Student: The target is a MarR family DNA-binding transcriptional regulator from Streptosporangiales.

Its sequence: MERRRPLGYWLKLLDQLIEENLNRMLAAEGLHRRHWQTMNLLAPGPELDRTGGRGPATKQAIAERLGPFWLGSPVTVDEAIEELTRRGWLTAQEPHALTPAGKAAHAALAQSVERTARRISAGVTPDRYADTVEVLRHMVENAEDLRNFVHTRGAG

The starting 86-residue minibinder: RRGLRRRLYIVFFAFAMGDISKNEARKQLRDIAKKDPSFQKYYDLFNAATGGGDDDDDDDDDSEYVNAARRYFLIAFFFGDFFFLE

How does the binder sit?

Tutor: Its first helix lies along target Pro126 to Arg137. Its fourth sets Phe78 and Phe79 against a hydrophobic patch around target Ile18, its third meets target Pro46, and its loop residue Asp81 pairs with target Arg33. All structures and binding changes here are computed, with no measurement to confirm them. Residues are the binder's unless I label them as the target's.

Student: Gain, loss or no change from Ile10 to Pro, Met17 to Tyr and Phe78 to Trp?

Tutor: A large predicted loss. Trp78 adds contacts with target Ser121 and Tyr129, but position 10 loses target Pro126 and Asp127, and the binder shifts. Proline may distort the first helix.

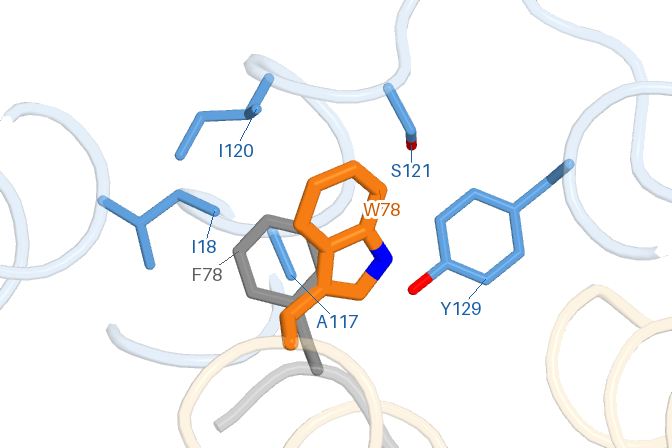
Phe78 to Trp, with the old side chain gray, the new one orange, and target residues including Ile18 and Tyr129 blue. These views use one predicted model apiece and draw its polar contacts as dashes; the text counts only contacts that most of the models share.

Student: How do Tyr72 to Gln, Phe78 to Ile and Glu86 to Gln affect recognition?

Tutor: Predicted recognition improves, making this the working design. Gln72 still touches target Pro46, and Gln86 has no stable partner. Ile78 trades target Ile18 and Ile120 for Ser121, while Phe79 gains target Thr116 and a backbone hydrogen bond to target Arg33. A smaller neighbour may let Phe79 settle in.

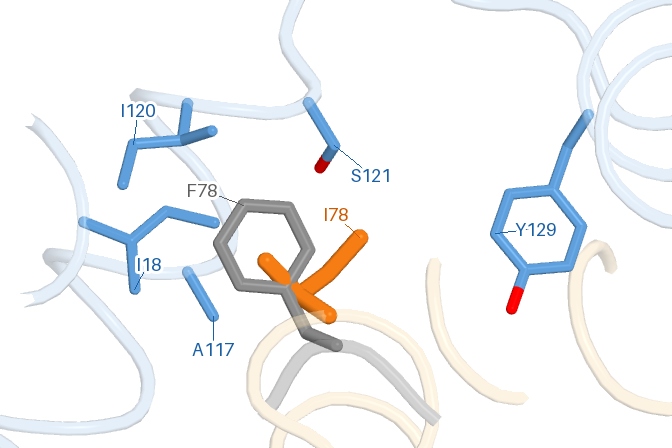
Phe78 to Ile beside target Ala117, Ile120 and Ser121.

Student: With Ile10 to Thr, Asp19 to Asn and Ile75 to Arg, would binding remain the same?

Tutor: No, it is predicted to fall sharply. Thr10 loses target Ala130, and position 19 stays marginal. Arg75 puts a charge against target Trp36 and Val113, which probably suit the nonpolar isoleucine better.

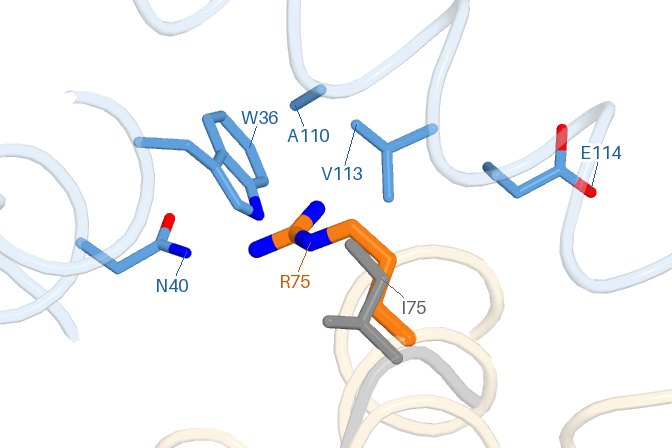
Ile75 to Arg beside target Trp36, Val113 and Glu114.

Student: What is the expected effect of Arg6 to Lys, Ala14 to Gln, Ala49 to Glu and Arg71 to Phe?

Tutor: They are expected to diminish binding. Lys6 and Glu49 add salt bridges to target Asp127 and Arg54 respectively, but Phe71 exchanges target Gln111 for Trp36 and the binder moves. New charge pairs apparently cannot offset the rearrangement.

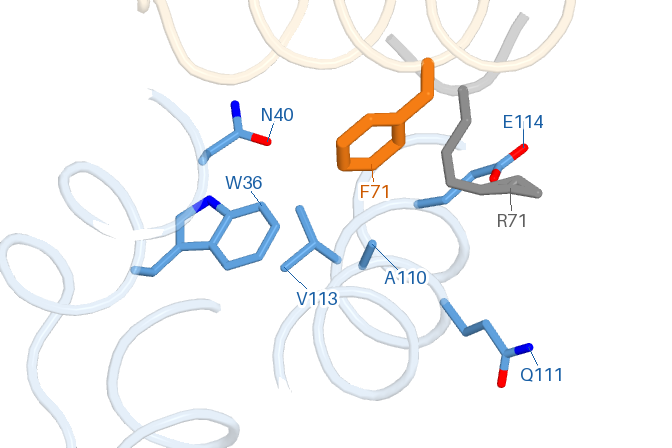
Arg71 to Phe beside target Trp36, Gln111 and Glu114.

Student: True or false: Lys41 to Arg, Arg71 to Lys, Phe73 to Ser and Phe79 to Ile would favor binding.

Tutor: False; they are predicted to disfavor it strongly. This variant cannot be placed reliably on the target, so its contacts are unknown. Removing the extensively packed Phe79 ring is one possible cause.

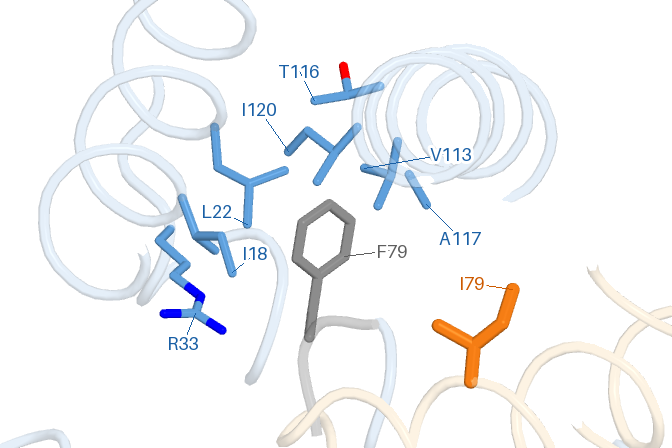
Phe79 to Ile, laid onto the earlier design's pose, near target Ile18, Leu22 and Val113.

Student: Gain, loss or no change from Phe84 to Pro?

Tutor: Essentially no predicted change, so Phe84 stays. Neither residue holds a lasting contact from this loop position, which may explain the tolerance.

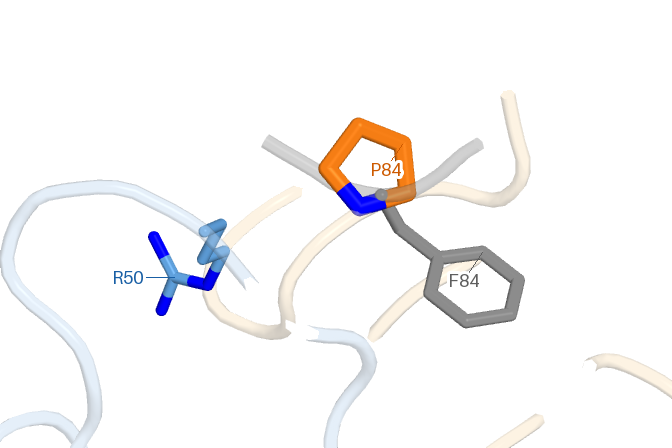
Phe84 to Pro with target Arg50.

Student: What do Arg6 to Lys, Leu74 to Glu and Phe82 to Trp do to recognition?

Tutor: Predicted recognition suffers badly. Glu74 pairs with target Arg118, but loses leucine's contact with target Ala117 and sits near target Glu114, which probably repels it. Trp82 also gives up the packing against target Asn40 and Leu41.

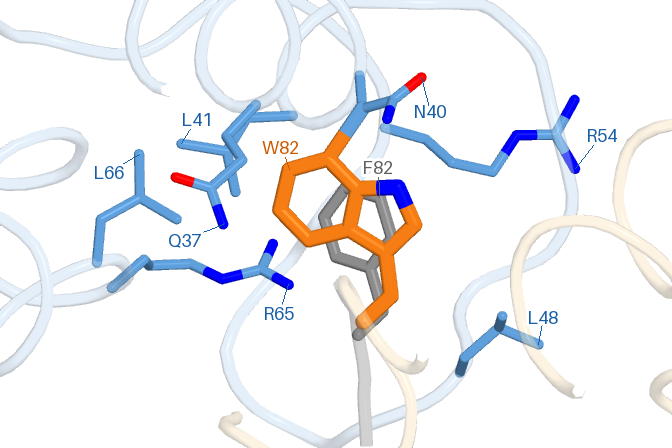
Phe82 to Trp with target Asn40, Leu41 and Leu48.

Student: Would binding stay the same with Ala49 to Val, Phe73 to Glu, Phe77 to Tyr and Phe84 to Asp?

Tutor: No, modelled binding drops steeply. Glu73 and Asp84 form salt bridges with target Arg54 and Arg33 respectively, but the binder is displaced. Position 77 loses its packing and backbone hydrogen bond with target Tyr129, and position 49 leaves target Pro46.

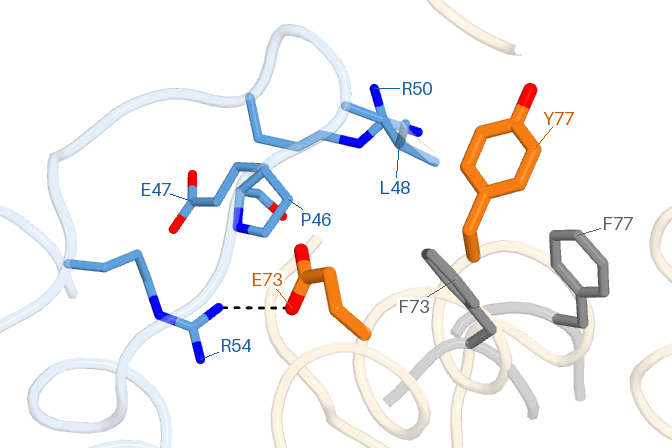
Phe73 to Glu and Phe77 to Tyr, with the old binder laid onto the new pose, near target Leu48 and Arg54.

Student: Briefly, what should I expect from Arg6 to Phe, Phe13 to Val, Leu74 to Tyr and Phe82 to Tyr?

Tutor: Weaker predicted binding. Both tyrosines add hydrogen bonds, but Phe6 cannot keep the salt bridge to target Asp131, and the smaller Val13 loses target Thr125. Those first-helix losses may outweigh the additions.

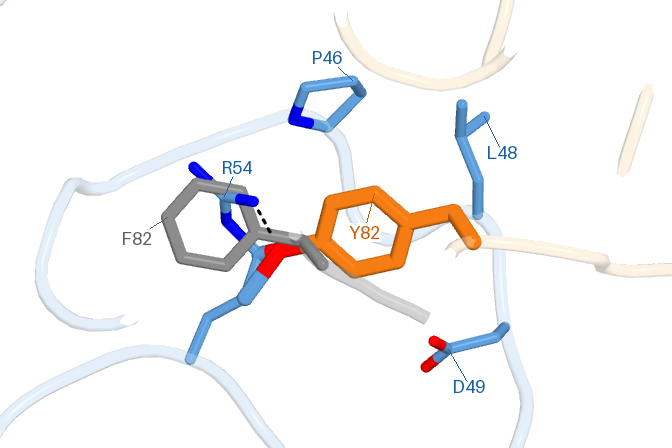
Phe82 to Tyr, with the old binder laid onto the new pose, near target Leu48 and Arg54.

Student: True or false: Ile10 to Lys, Arg71 to Leu and Ile78 to Phe would favor binding.

Tutor: False; computed binding is much weaker. Lys10 pairs with target Asp127 but leaves target Ala130, and Leu71 loses target Gln111. Phe78 regains target Ile18 while Phe79 loses target Ala117, perhaps because the adjacent rings compete for room.

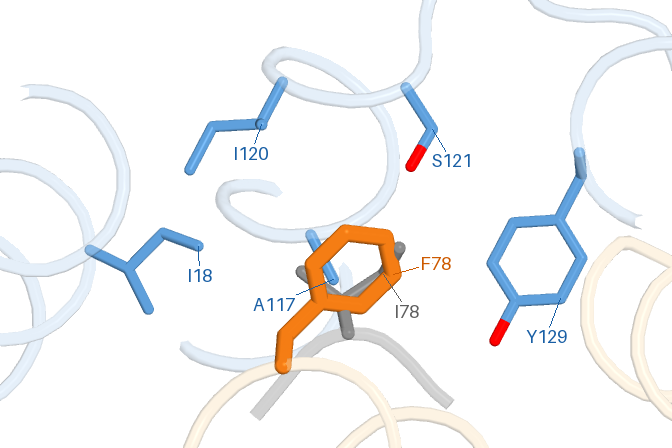
Ile78 to Phe beside target Ile18, Ala117 and Ser121.

Student: Gain, loss or no change from Tyr9 to Ala?

Tutor: No real change is predicted, and Tyr9 stays. Alanine keeps target Ala130 and loses target Val133, suggesting that the ring contributes little.

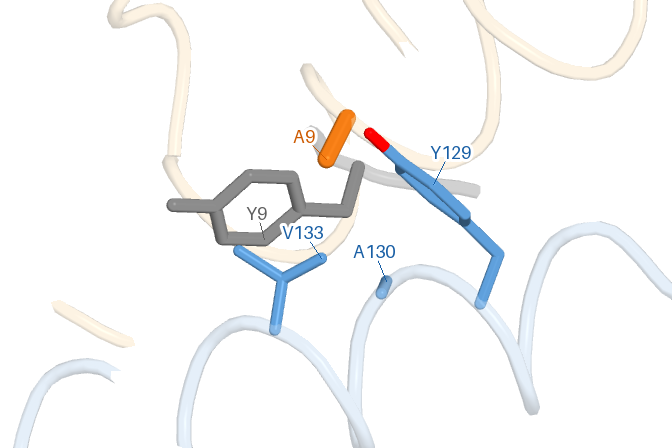
Tyr9 to Ala beside target Tyr129, Ala130 and Val133.

Student: How does recognition respond to Leu45 to Trp, Ile78 to Leu and Phe79 to Leu?

Tutor: Predicted recognition looks essentially the same, so none is kept. Leu79 retains only target Leu22, while Trp45 adds target Pro46 and Leu78 adds target Ile120. Gains and losses may cancel.

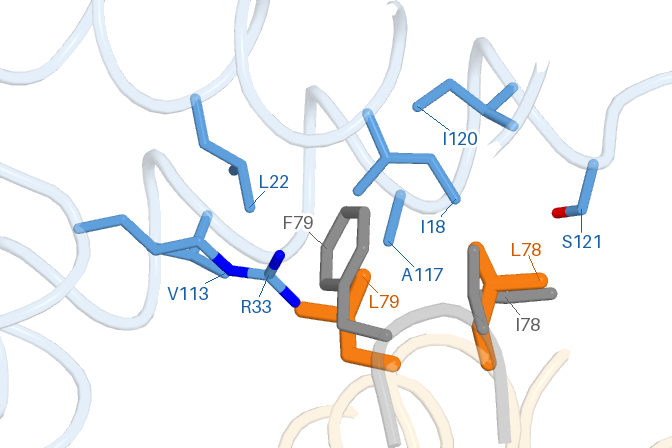
Phe79 to Leu and Ile78 to Leu near target Leu22, Ala117 and Ile120.

Student: If Tyr9 to Trp, Phe79 to Tyr and Phe82 to Gln were the only differences, would binding remain the same?

Tutor: Yes, roughly, by prediction, and the working design stands. Trp9 adds target Tyr129, and Gln82 moves to target Leu48. Tyr79 preserves much of phenylalanine's packing and hydrogen-bonds to target Asn21, so a similar ring seems acceptable.

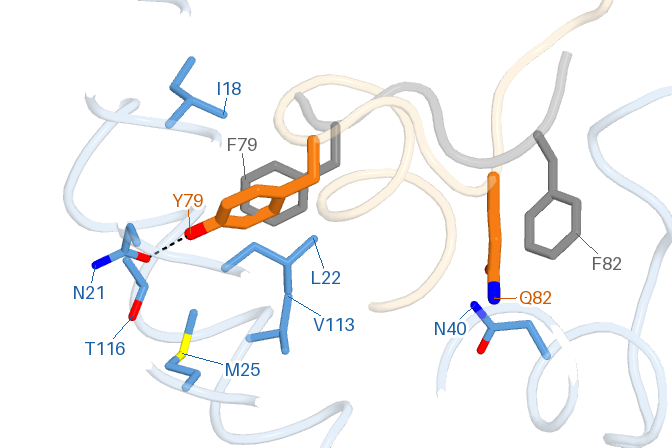
Phe79 to Tyr and Phe82 to Gln with target Ile18, Asn21 and Asn40.

Student: What is expected from Phe13 to Tyr, Leu74 to Ile, Phe77 to Met and Ile78 to Pro?

Tutor: Binding is expected to diminish greatly. Tyr13 gains a hydrogen bond to target Val124's backbone, and Met77 keeps target Tyr129. However, Ile74 loses target Ala117, and Pro78 only grazes the surface that isoleucine covers. Proline may also disrupt the fourth helix.

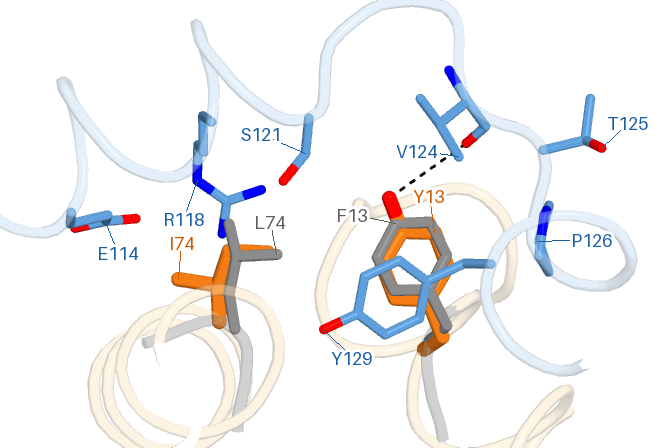
Phe13 to Tyr and Leu74 to Ile with target Arg118, Val124 and Pro126.

Student: True or false: Leu45 to Tyr would favor binding.

Tutor: True, by prediction, and it joins the working design. Tyrosine keeps leucine's contact with target Leu48 and adds target Pro46, plausibly because a broad ring covers more of that loop. Trp45 reaches both too, but its companion mutations may mask any benefit.

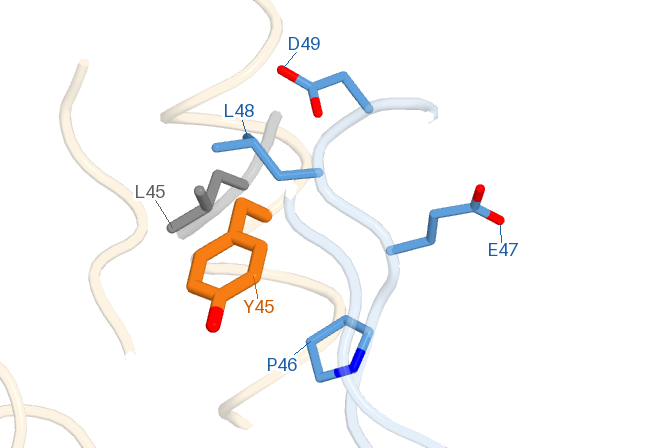
Leu45 to Tyr beside target Pro46 and Leu48.

Student: Gain, loss or no change from Tyr9 to Asp, Tyr45 to Ala and Arg71 to Phe?

Tutor: A large predicted loss. Asp9 gains a salt bridge to target Arg137, but Ala45 gives up the packing on target Pro46 and Leu48, and uncharged Phe71 forfeits the salt bridge to target Glu114.

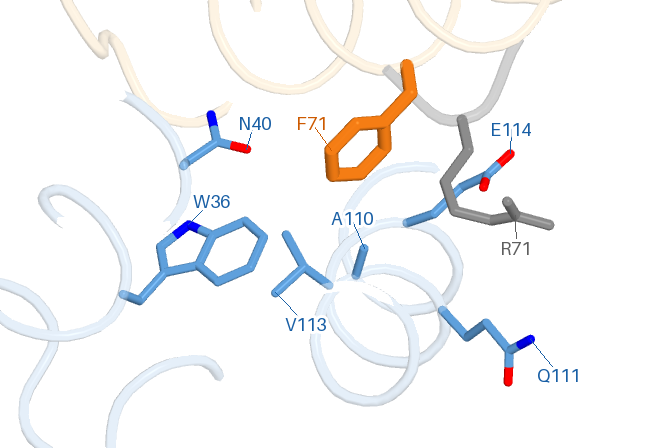
Arg71 to Phe near target Trp36, Ala110 and Glu114.

Student: How is recognition affected by Phe13 to Trp, Ala49 to Ile, Asp81 to Asn and Phe84 to Lys?

Tutor: Modelled recognition suffers greatly. Trp13 adds contacts, while Ile49 and Lys84 find no stable partner. Neutral Asn81 loses the salt bridge to target Arg33 and hydrogen bonds to target Trp36 and Gln37, a likely cause that this round does not isolate.

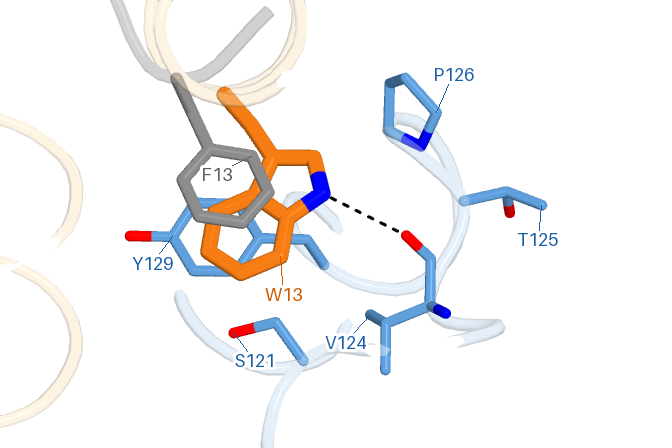
Phe13 to Trp beside target Ser121, Val124 and Tyr129.

Student: Would binding be unchanged by Ile10 to Val, Met17 to Gln, Asp58 to Ser and Phe77 to Leu?

Tutor: No, it is predicted to increase, and all four are kept. Val10 retains only target Pro126, Leu77 preserves the contacts with target Tyr129, and position 58 stays off the interface. Gln17 adds a hydrogen bond to target Ser121's backbone, and Arg6 now also pairs with target Asp127. These polar links may help, though no mutation earns sole credit.

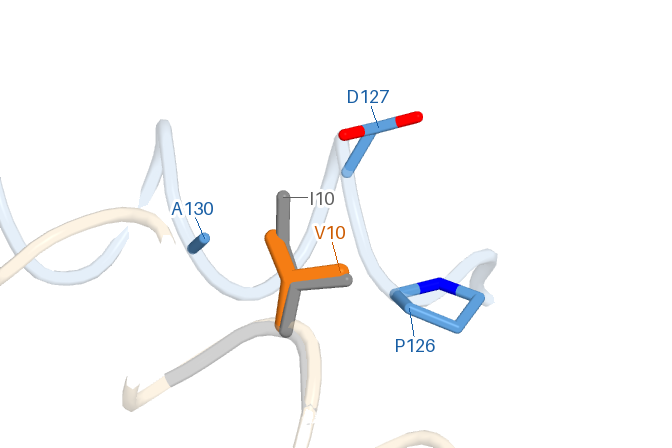
Ile10 to Val beside target Pro126, Asp127 and Ala130.

Student: Which design is best overall?

Tutor: This one, with a confidently modelled interface and far better predicted binding than the start. It carries Val10, Gln17, Tyr45, Ser58, Gln72, Leu77, Ile78 and Gln86.

Its sequence: RRGLRRRLYVVFFAFAQGDISKNEARKQLRDIAKKDPSFQKYYDYFNAATGGGDDDDSDDDDSEYVNAARRQFLIALIFGDFFFLQ

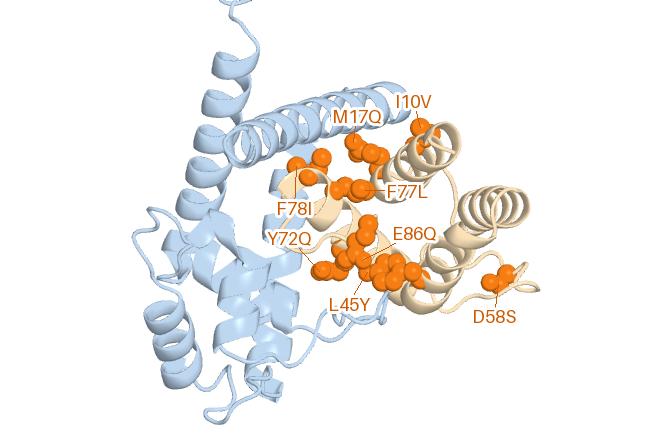
The whole final complex, target pale blue and binder pale orange, with side chains that differ from the start as orange spheres.

Student: What does this target want from a binder?

Tutor: The predictions favor a nonpolar face on the fourth helix: Leu74, Ile75, Leu77 and Ile78, with an aromatic ring at 79 against target Ile18, Leu22 and Val113. They also favor Phe13 and a compact hydrophobe at 10 around target Pro126, and Tyr45 on target Pro46 and Leu48, the only gain traced to one mutation.

Around that core, they favor Arg6 facing target Asp127 and Asp131, Arg71 facing target Glu114, and Asp81 facing target Arg33. Gln17 and Gln72 supply hydrogen bonds to target Ser121 and Arg54 respectively. Positions 9 and 84 look more forgiving.

They disfavor proline in the contact helices, charges at 74 or 75, and giving up those salt bridges, though each warning rests on mutations made in combination.